Reading a minibinder's interface with a PadR regulator

The surface we are looking at belongs to a PadR family transcriptional regulator from Eubacteriales. It is a largely nonpolar helix face, bordered by loops and charged side chains, and a 67-residue minibinder covers it with its second and third helices. Every structure and binding outcome here comes from computation, not from experiment.

Here is the target: MPKKSMENLTESMLYVLMAFHCRPMCGIEVAAFLDTLTKGRVQMGPATLYTILGKFEKEHYLQEIHVEGRKRTYRITERGELAYAQELERLRTCLADAQRLPPPAIPQPESPVTDPTPTPTHAPA

And here is the starting binder: QETRRERAIRRLEERMRPKIRRDGYEFMEILRYFIITGLRENPDLSLEAILEKVEAQFLRFLALMEQ

Predicted starting complex, target first:
């Protein structure tokens, strides 16, 4: 039985799918690929990387295609490609919406503080 | 005969080799990947500047992979 889709992808998850969209890789290759692609903005350490790879294998976004010692190589599946494309479209839509915003308003210094009474006419003790 | 570029690259690889753990054969491949992409992506920088950037990138990467 197909399971429901994951919740929204984190940025790290999206970038992992982006790497595998290009070619099969093992974990350290993904980290190096993303470091190069993003000029160091996306730095993915082992703990985050292992967590994402395991989750994506469980969700069937990735499929292990080769194991050599400790090196596990994965490929992206059709399900993973769809998840990748859907997230890119979600982000494109968000950007398009943001681009339609009017400019921020200039603060209005005249708005008075709604002030309670400085003289308590209604609160005699 | 080894070119100036090839010599500079070999010296960088030799400087980095002792910093790689014994079971880190893939790290030399990663260093070579960083060198190739650094040369490709920075056509307007001198060779020395490119290799300095690559060395910093690789040292940062090694530190990250220890976490």
């Amino acid at each position: 039985m197909p399971k429901k889709s994951m919740e929204n992808l984190t940025e790290s998850m999206l970038y992992v799918l982006m790497a595998f969209h290009c070619r099969p890789m093992c974990g350290i290759e993904v980290a190096a690929f993303l470091d190069t692609l993003t000029k160091g903005r996306v730095q993915m350490g082992p703990a985050t990387l292992y967590t994402i790879l395991g989750k994506f294998e469980k969700e069937h976004y990735l499929q292990e295609i080769h194991v050599e010692g400790r090196k596990r190589t994965y490929r992206i599946t059709e399900r993973g490609e769809l998840a990748y494309a859907q997230e890119l479209e979600r982000l494109r839509t968000c950007l398009a919406d943001a681009q339609r915003l009017p400019p921020p308003a200039i603060p209005q210094p005249e708005s008075p503080v709604t002030d309670p009474t400085p003289t308590p006419t209604h609160a005699p003790a | 005969q080894e070119t100036r570029r090839e010599r500079a690259i070999r010296r960088l690889e030799e400087r980095m080799r002792p910093k790689i753990r014994r079971d880190g054969y893939e790290f030399m491949e990663i260093l070579r990947y960083f060198i190739i992409t650094g040369l490709r992506e920075n056509p307007d920088l001198s060779l020395e500047a490119i290799l300095e950037k690559v060395e910093a990138q690789f040292l940062r990467f090694l530190a990250l992979m220890e976490q």

We compare each mutant of the binder with the reference, meaning the best design so far, beginning with this sequence.

1. We begin with I30V in helix 2, where the isoleucine rests against target A32. Predicted binding is sharply reduced, and no reliable pose emerges. Losing a methyl group may loosen the packing in this particular sequence.

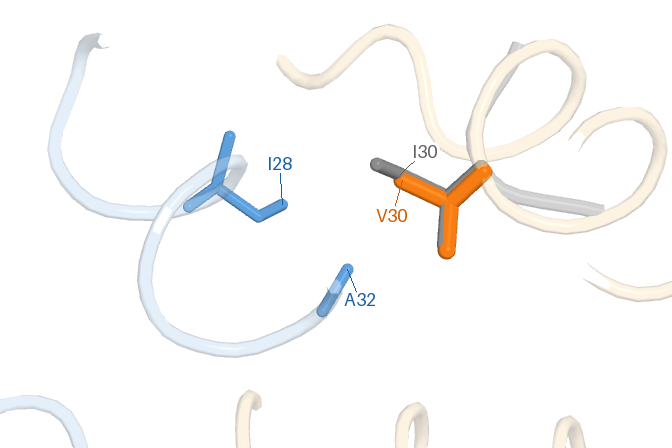
I30V is overlaid on the reference pose near target I28 and A32, with the old side chain gray, the new one orange and target residues blue. These views use one predicted model apiece and draw its polar contacts as dashes; only those that persist from model to model count as bonds in the text.

2. Y25D replaces a helix 2 tyrosine that has no steady contact with the target. Predicted binding is improved, and this mutant becomes the reference. The aspartate has no steady partner either, so the effect may be indirect, perhaps because negative charge suits the start of a helix.

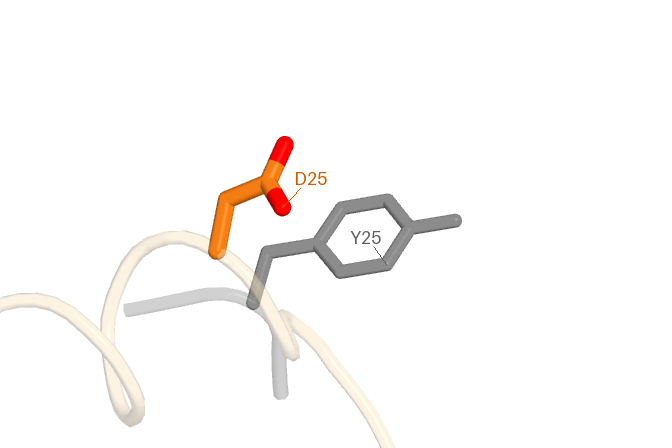
Y25D is shown with no target residue close enough to draw.

3. R21K exchanges one positive side chain for another in the loop before helix 2, where the arginine makes no lasting target contact. The result is a large predicted loss. The binder cannot be placed with confidence, and the contacts do not tell us why.

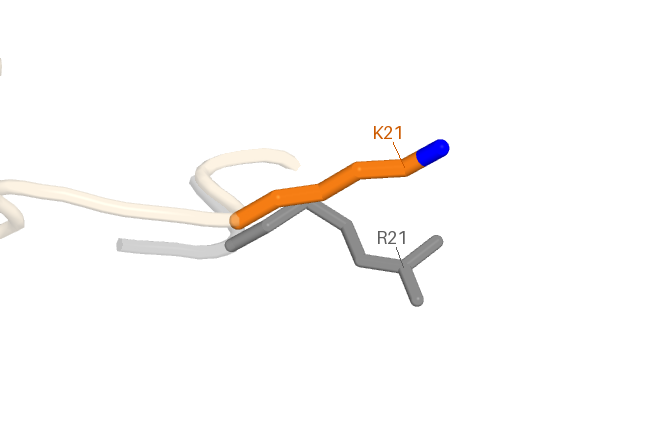
R21K is overlaid on the reference pose, with no target residue in drawing range.

4. In helix 3, M65E puts a charge where methionine touches target A31. Predicted binding is greatly reduced. The binder takes a different pose, with the glutamate forming a salt bridge to target R72. Presumably the nonpolar patch around that alanine is a poor home for a carboxylate.

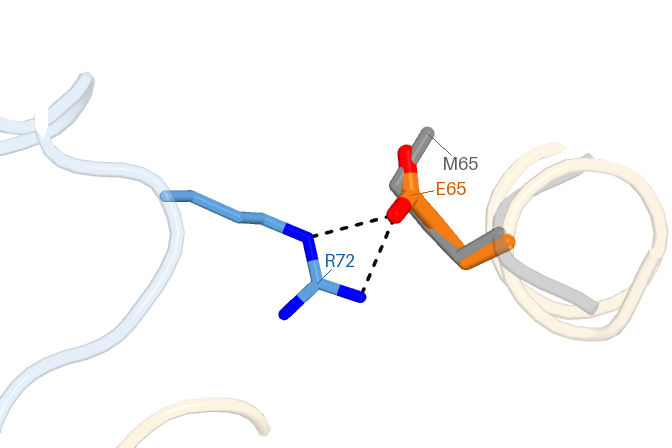
M65E appears beside target R72, with the old binder laid onto the new pose.

5. Next we have E26Q with G38A, both in helix 2. The glutamate grazes target I28 and K71, while the glycine has no steady partner. Together they bring a large predicted loss, with no dependable pose. Lost attraction to the target lysine could matter, but we cannot separate it from the added methyl group.

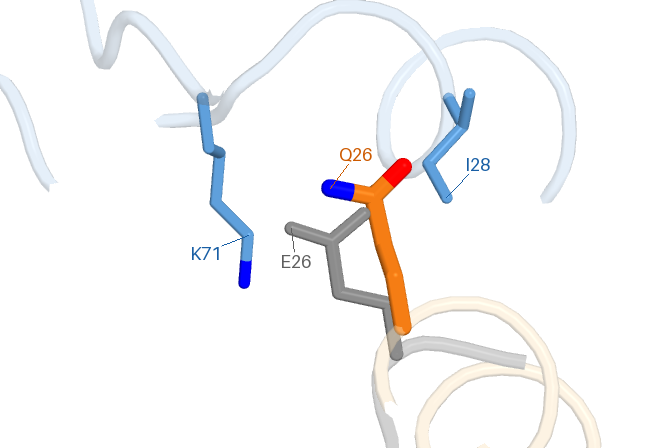
E26Q is shown with target I28 and K71.

6. I36E makes a helix 2 position acidic, and the isoleucine it replaces has no regular target contact. Predicted binding is reduced. The glutamate finds no partner on the target either, so contacts leave this result unexplained.

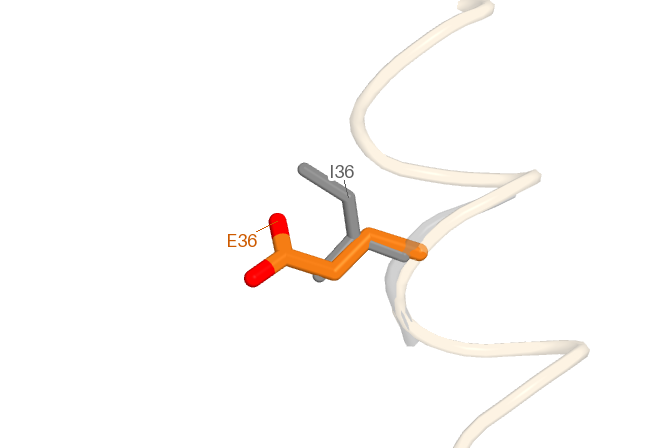
I36E is shown with no target residue near enough to include.

7. F27W and E41H come together in helix 2, where the phenylalanine leans on target I28 and the glutamate just reaches target T36. Predicted binding is much reduced, and the pose becomes uncertain. The larger ring may fit poorly, or the missing negative charge may matter.

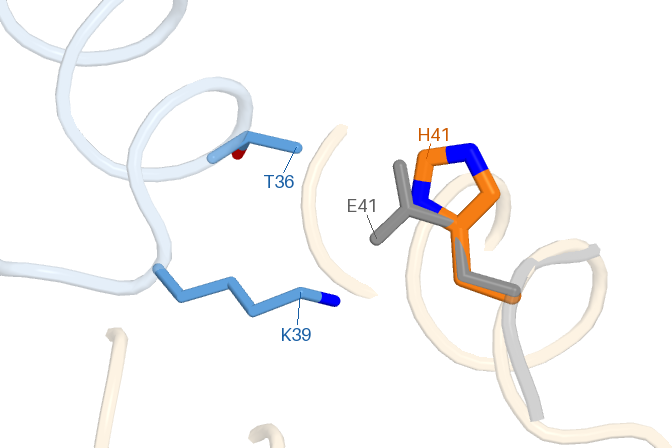
E41H is overlaid on the reference pose beside target T36 and K39.

8. Now I30V and I36E are combined, on the reference carrying Y25D. Here binder I30 touches target I28, E29 and A32, while binder I36 has no steady contact. We get a predicted gain, and both substitutions are carried forward. The valine keeps only target A32, the new glutamate remains unpaired, and binder E26 settles against target I28. Each substitution lost on its own, although I30V was tried before Y25D was present. The contacts do not explain the reversal, but it suggests that these effects depend on the surrounding sequence.

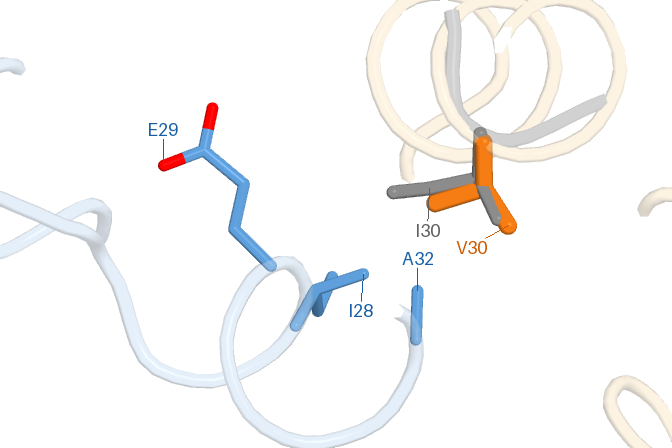
I30V is shown with target I28, E29 and A32.

9. R60Y and F61Y place two tyrosines in helix 3. The arginine only brushes target D35 and Q43, whereas the phenylalanine covers target I28, A31 and A32. The predicted loss is large, and no trustworthy pose remains. A hydroxyl may be hard to bury on that nonpolar patch, though removing the arginine could also contribute.

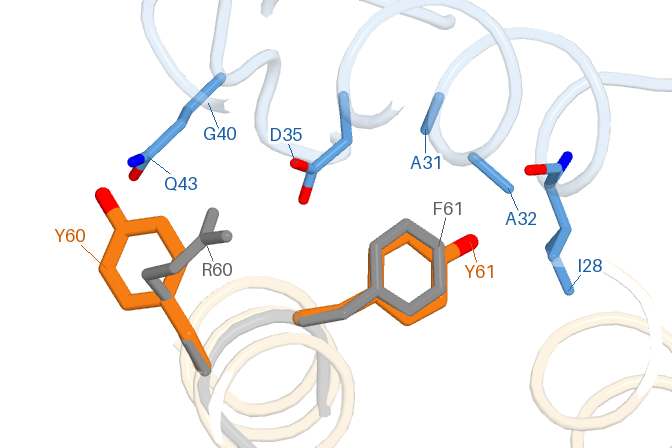
R60Y and F61Y are overlaid on the reference pose near target I28, A31, A32, D35 and Q43.

10. Back in helix 2, we pair Y33V with T37K. The tyrosine spans target A32, F33 and T36, and the threonine also meets target T36. Predicted binding is strongly reduced, leaving the binder without a clear placement. Valine probably cannot cover what the ring did, and lysine may be too long and charged for the neighboring spot.

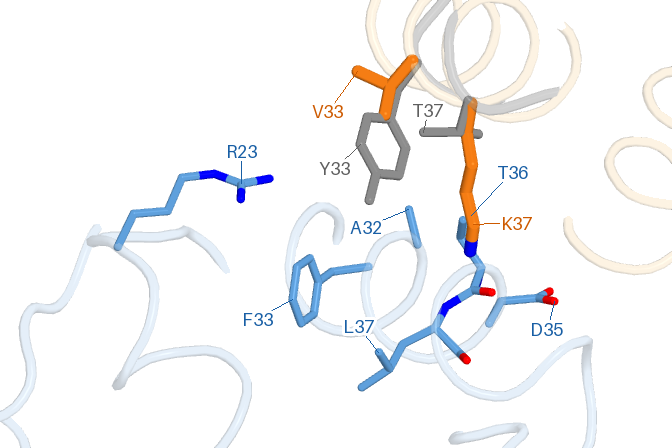
Y33V and T37K are overlaid on the reference pose near target A32, F33 and T36.

11. V30K and L64R add two positive charges. The valine sits on target A32, and the helix 3 leucine lies along the target loop at Q43, M44 and G45. A large predicted loss follows, with no reliable pose. Either substitution could be costly, since each puts a charge where a nonpolar side chain was packed.

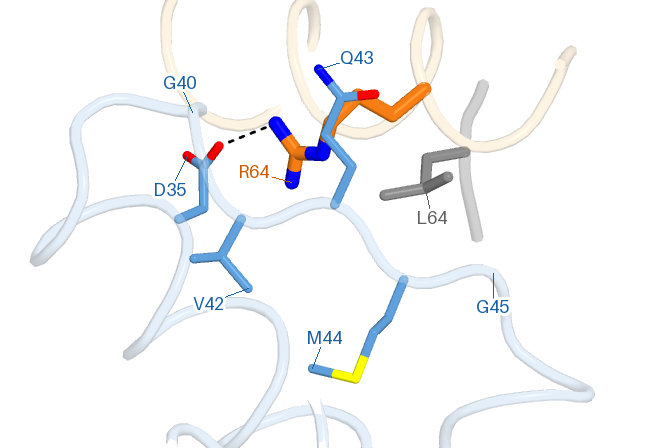
L64R is shown with target D35, Q43, M44 and G45.

12. L64R returns, this time with Q57N, also in helix 3. The glutamine hydrogen-bonds to target T36, and the leucine lies on the same target loop. Predicted binding is greatly reduced. Yet the arginine forms a salt bridge with target D35, touches target Q43 and G45, and hydrogen-bonds to the backbone of target M44. Binder Y33 gains a hydrogen bond to target T36, and binder F34 packs there too. The shorter asparagine, however, has no steady contact. The new interactions apparently do not repay what the pair gives up.

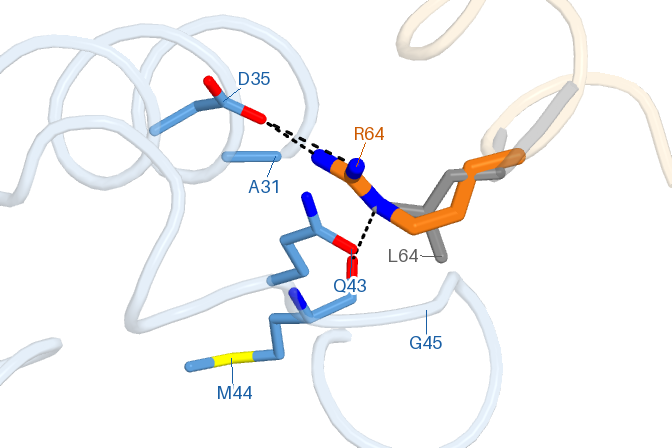
L64R appears among target A31, D35, Q43, M44 and G45.

13. E26L stands alone, replacing the glutamate that now lies against target I28. We see a large predicted loss, and the pose is no longer secure. Leucine might seem a natural partner for isoleucine, but target K71 is also nearby and may favor an acidic neighbor.

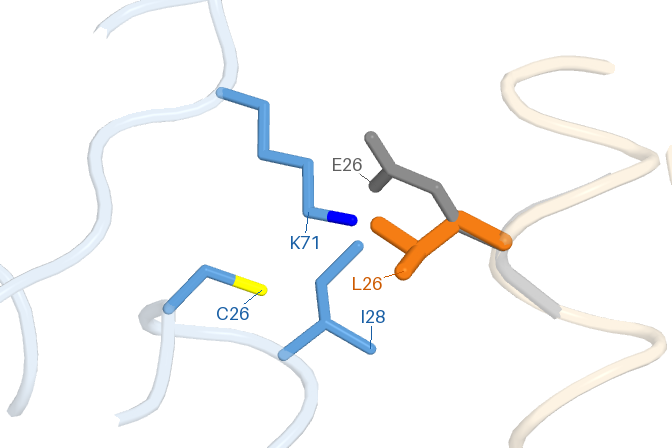
E26L is overlaid on the reference pose near target C26, I28 and K71.

14. R60Y is now paired with F61E. As before, the arginine skims target D35 and Q43, and the phenylalanine covers target I28, A31 and A32. Predicted binding is sharply reduced, with no convincing pose. A charge likely suits that nonpolar patch poorly, but both mutants at binder position 61 include R60Y, so neither isolates the cause.

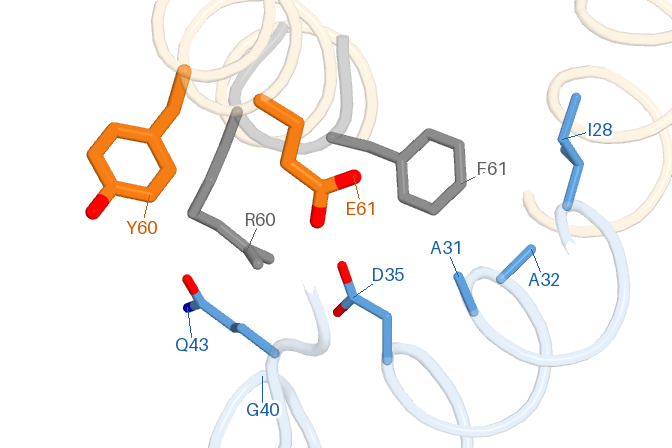
R60Y and F61E are overlaid on the reference pose near target I28, A31, A32, D35 and Q43.

15. E26D and F34L shrink two helix 2 side chains, which touch target I28 and A32 respectively. The outcome is a large predicted loss and an uncertain placement. Because the charge of one and the nonpolar character of the other survive, reach or shape may matter at one or both positions.

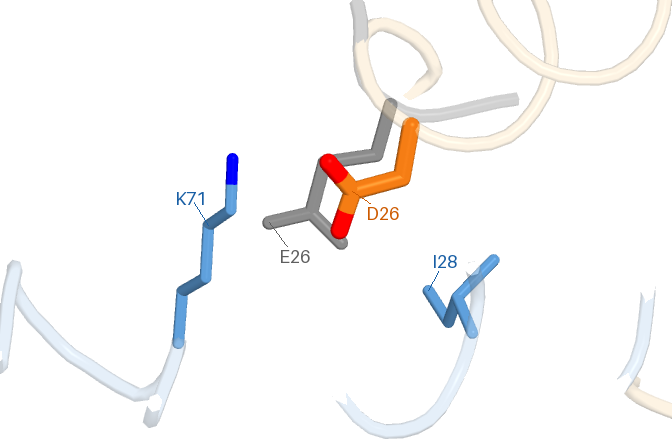
E26D is overlaid on the reference pose beside target I28 and K71.

16. R21K joins F27Y. The loop arginine has no steady target partner, and the phenylalanine rests on target I28. Predicted binding is improved, making this the reference. The tyrosine keeps the contact with target I28, the lysine stays unpaired, and binder Q57 loses its hydrogen bond to target T36. R21K alone lost on an earlier reference and F27Y is never tried alone, so we cannot assign the credit, and the contacts offer no clear reason.

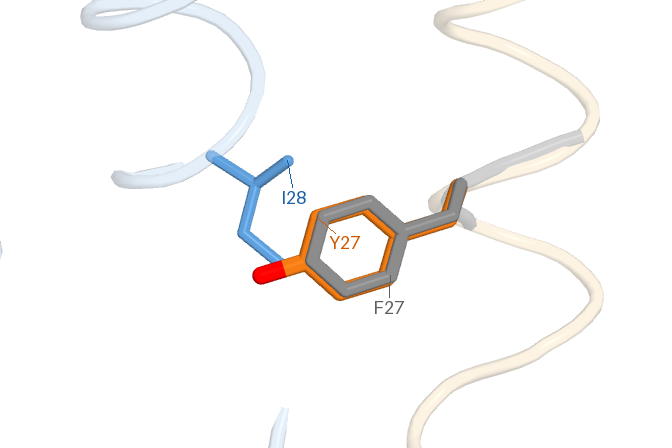
F27Y is shown with target I28.

That mutant is the best of the series. It carries R21K, Y25D, F27Y, I30V and I36E, and its predicted binding is greatly improved over the start, with a confidently modelled interface.

Its sequence is: QETRRERAIRRLEERMRPKIKRDGDEYMEVLRYFIETGLRENPDLSLEAILEKVEAQFLRFLALMEQ

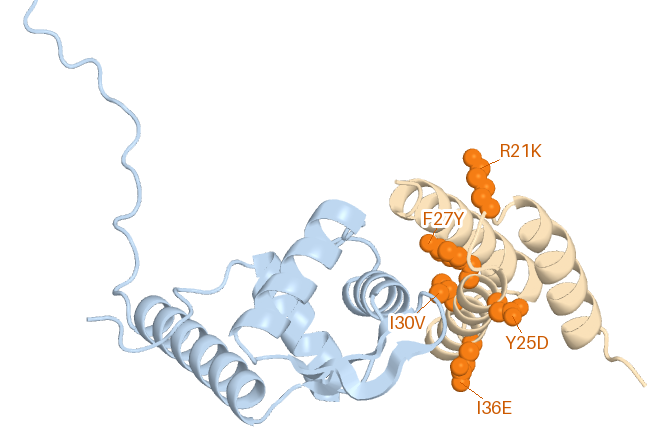
The whole final complex shows the target in pale blue and the binder in pale orange, with side chains that differ from the start as orange spheres.

So what does this target want? The predictions favor a nonpolar center over target I28, A31 and A32. The binder supplies it with aromatic rings at positions 27, 33, 34 and 61, a compact branched side chain at 30, and methionine at 65. Beside that center, binder T37 meets target T36, and binder L64 lies along the target loop from Q43 to G45.

Around the rim, the favored design pairs binder D23 with target R70 and binder E41 with target K39 in salt bridges. It also keeps binder E26 against target K71 and a hydrogen bond from binder Q57 to target D35.

The predictions disfavor mutants that put charge into the packed positions, shrink the central rings or replace binder E26, although much of that evidence comes from paired substitutions. Extra contacts do not guarantee a predicted gain, and positions without steady target contact can still matter, so judge each substitution in the sequence that will carry it.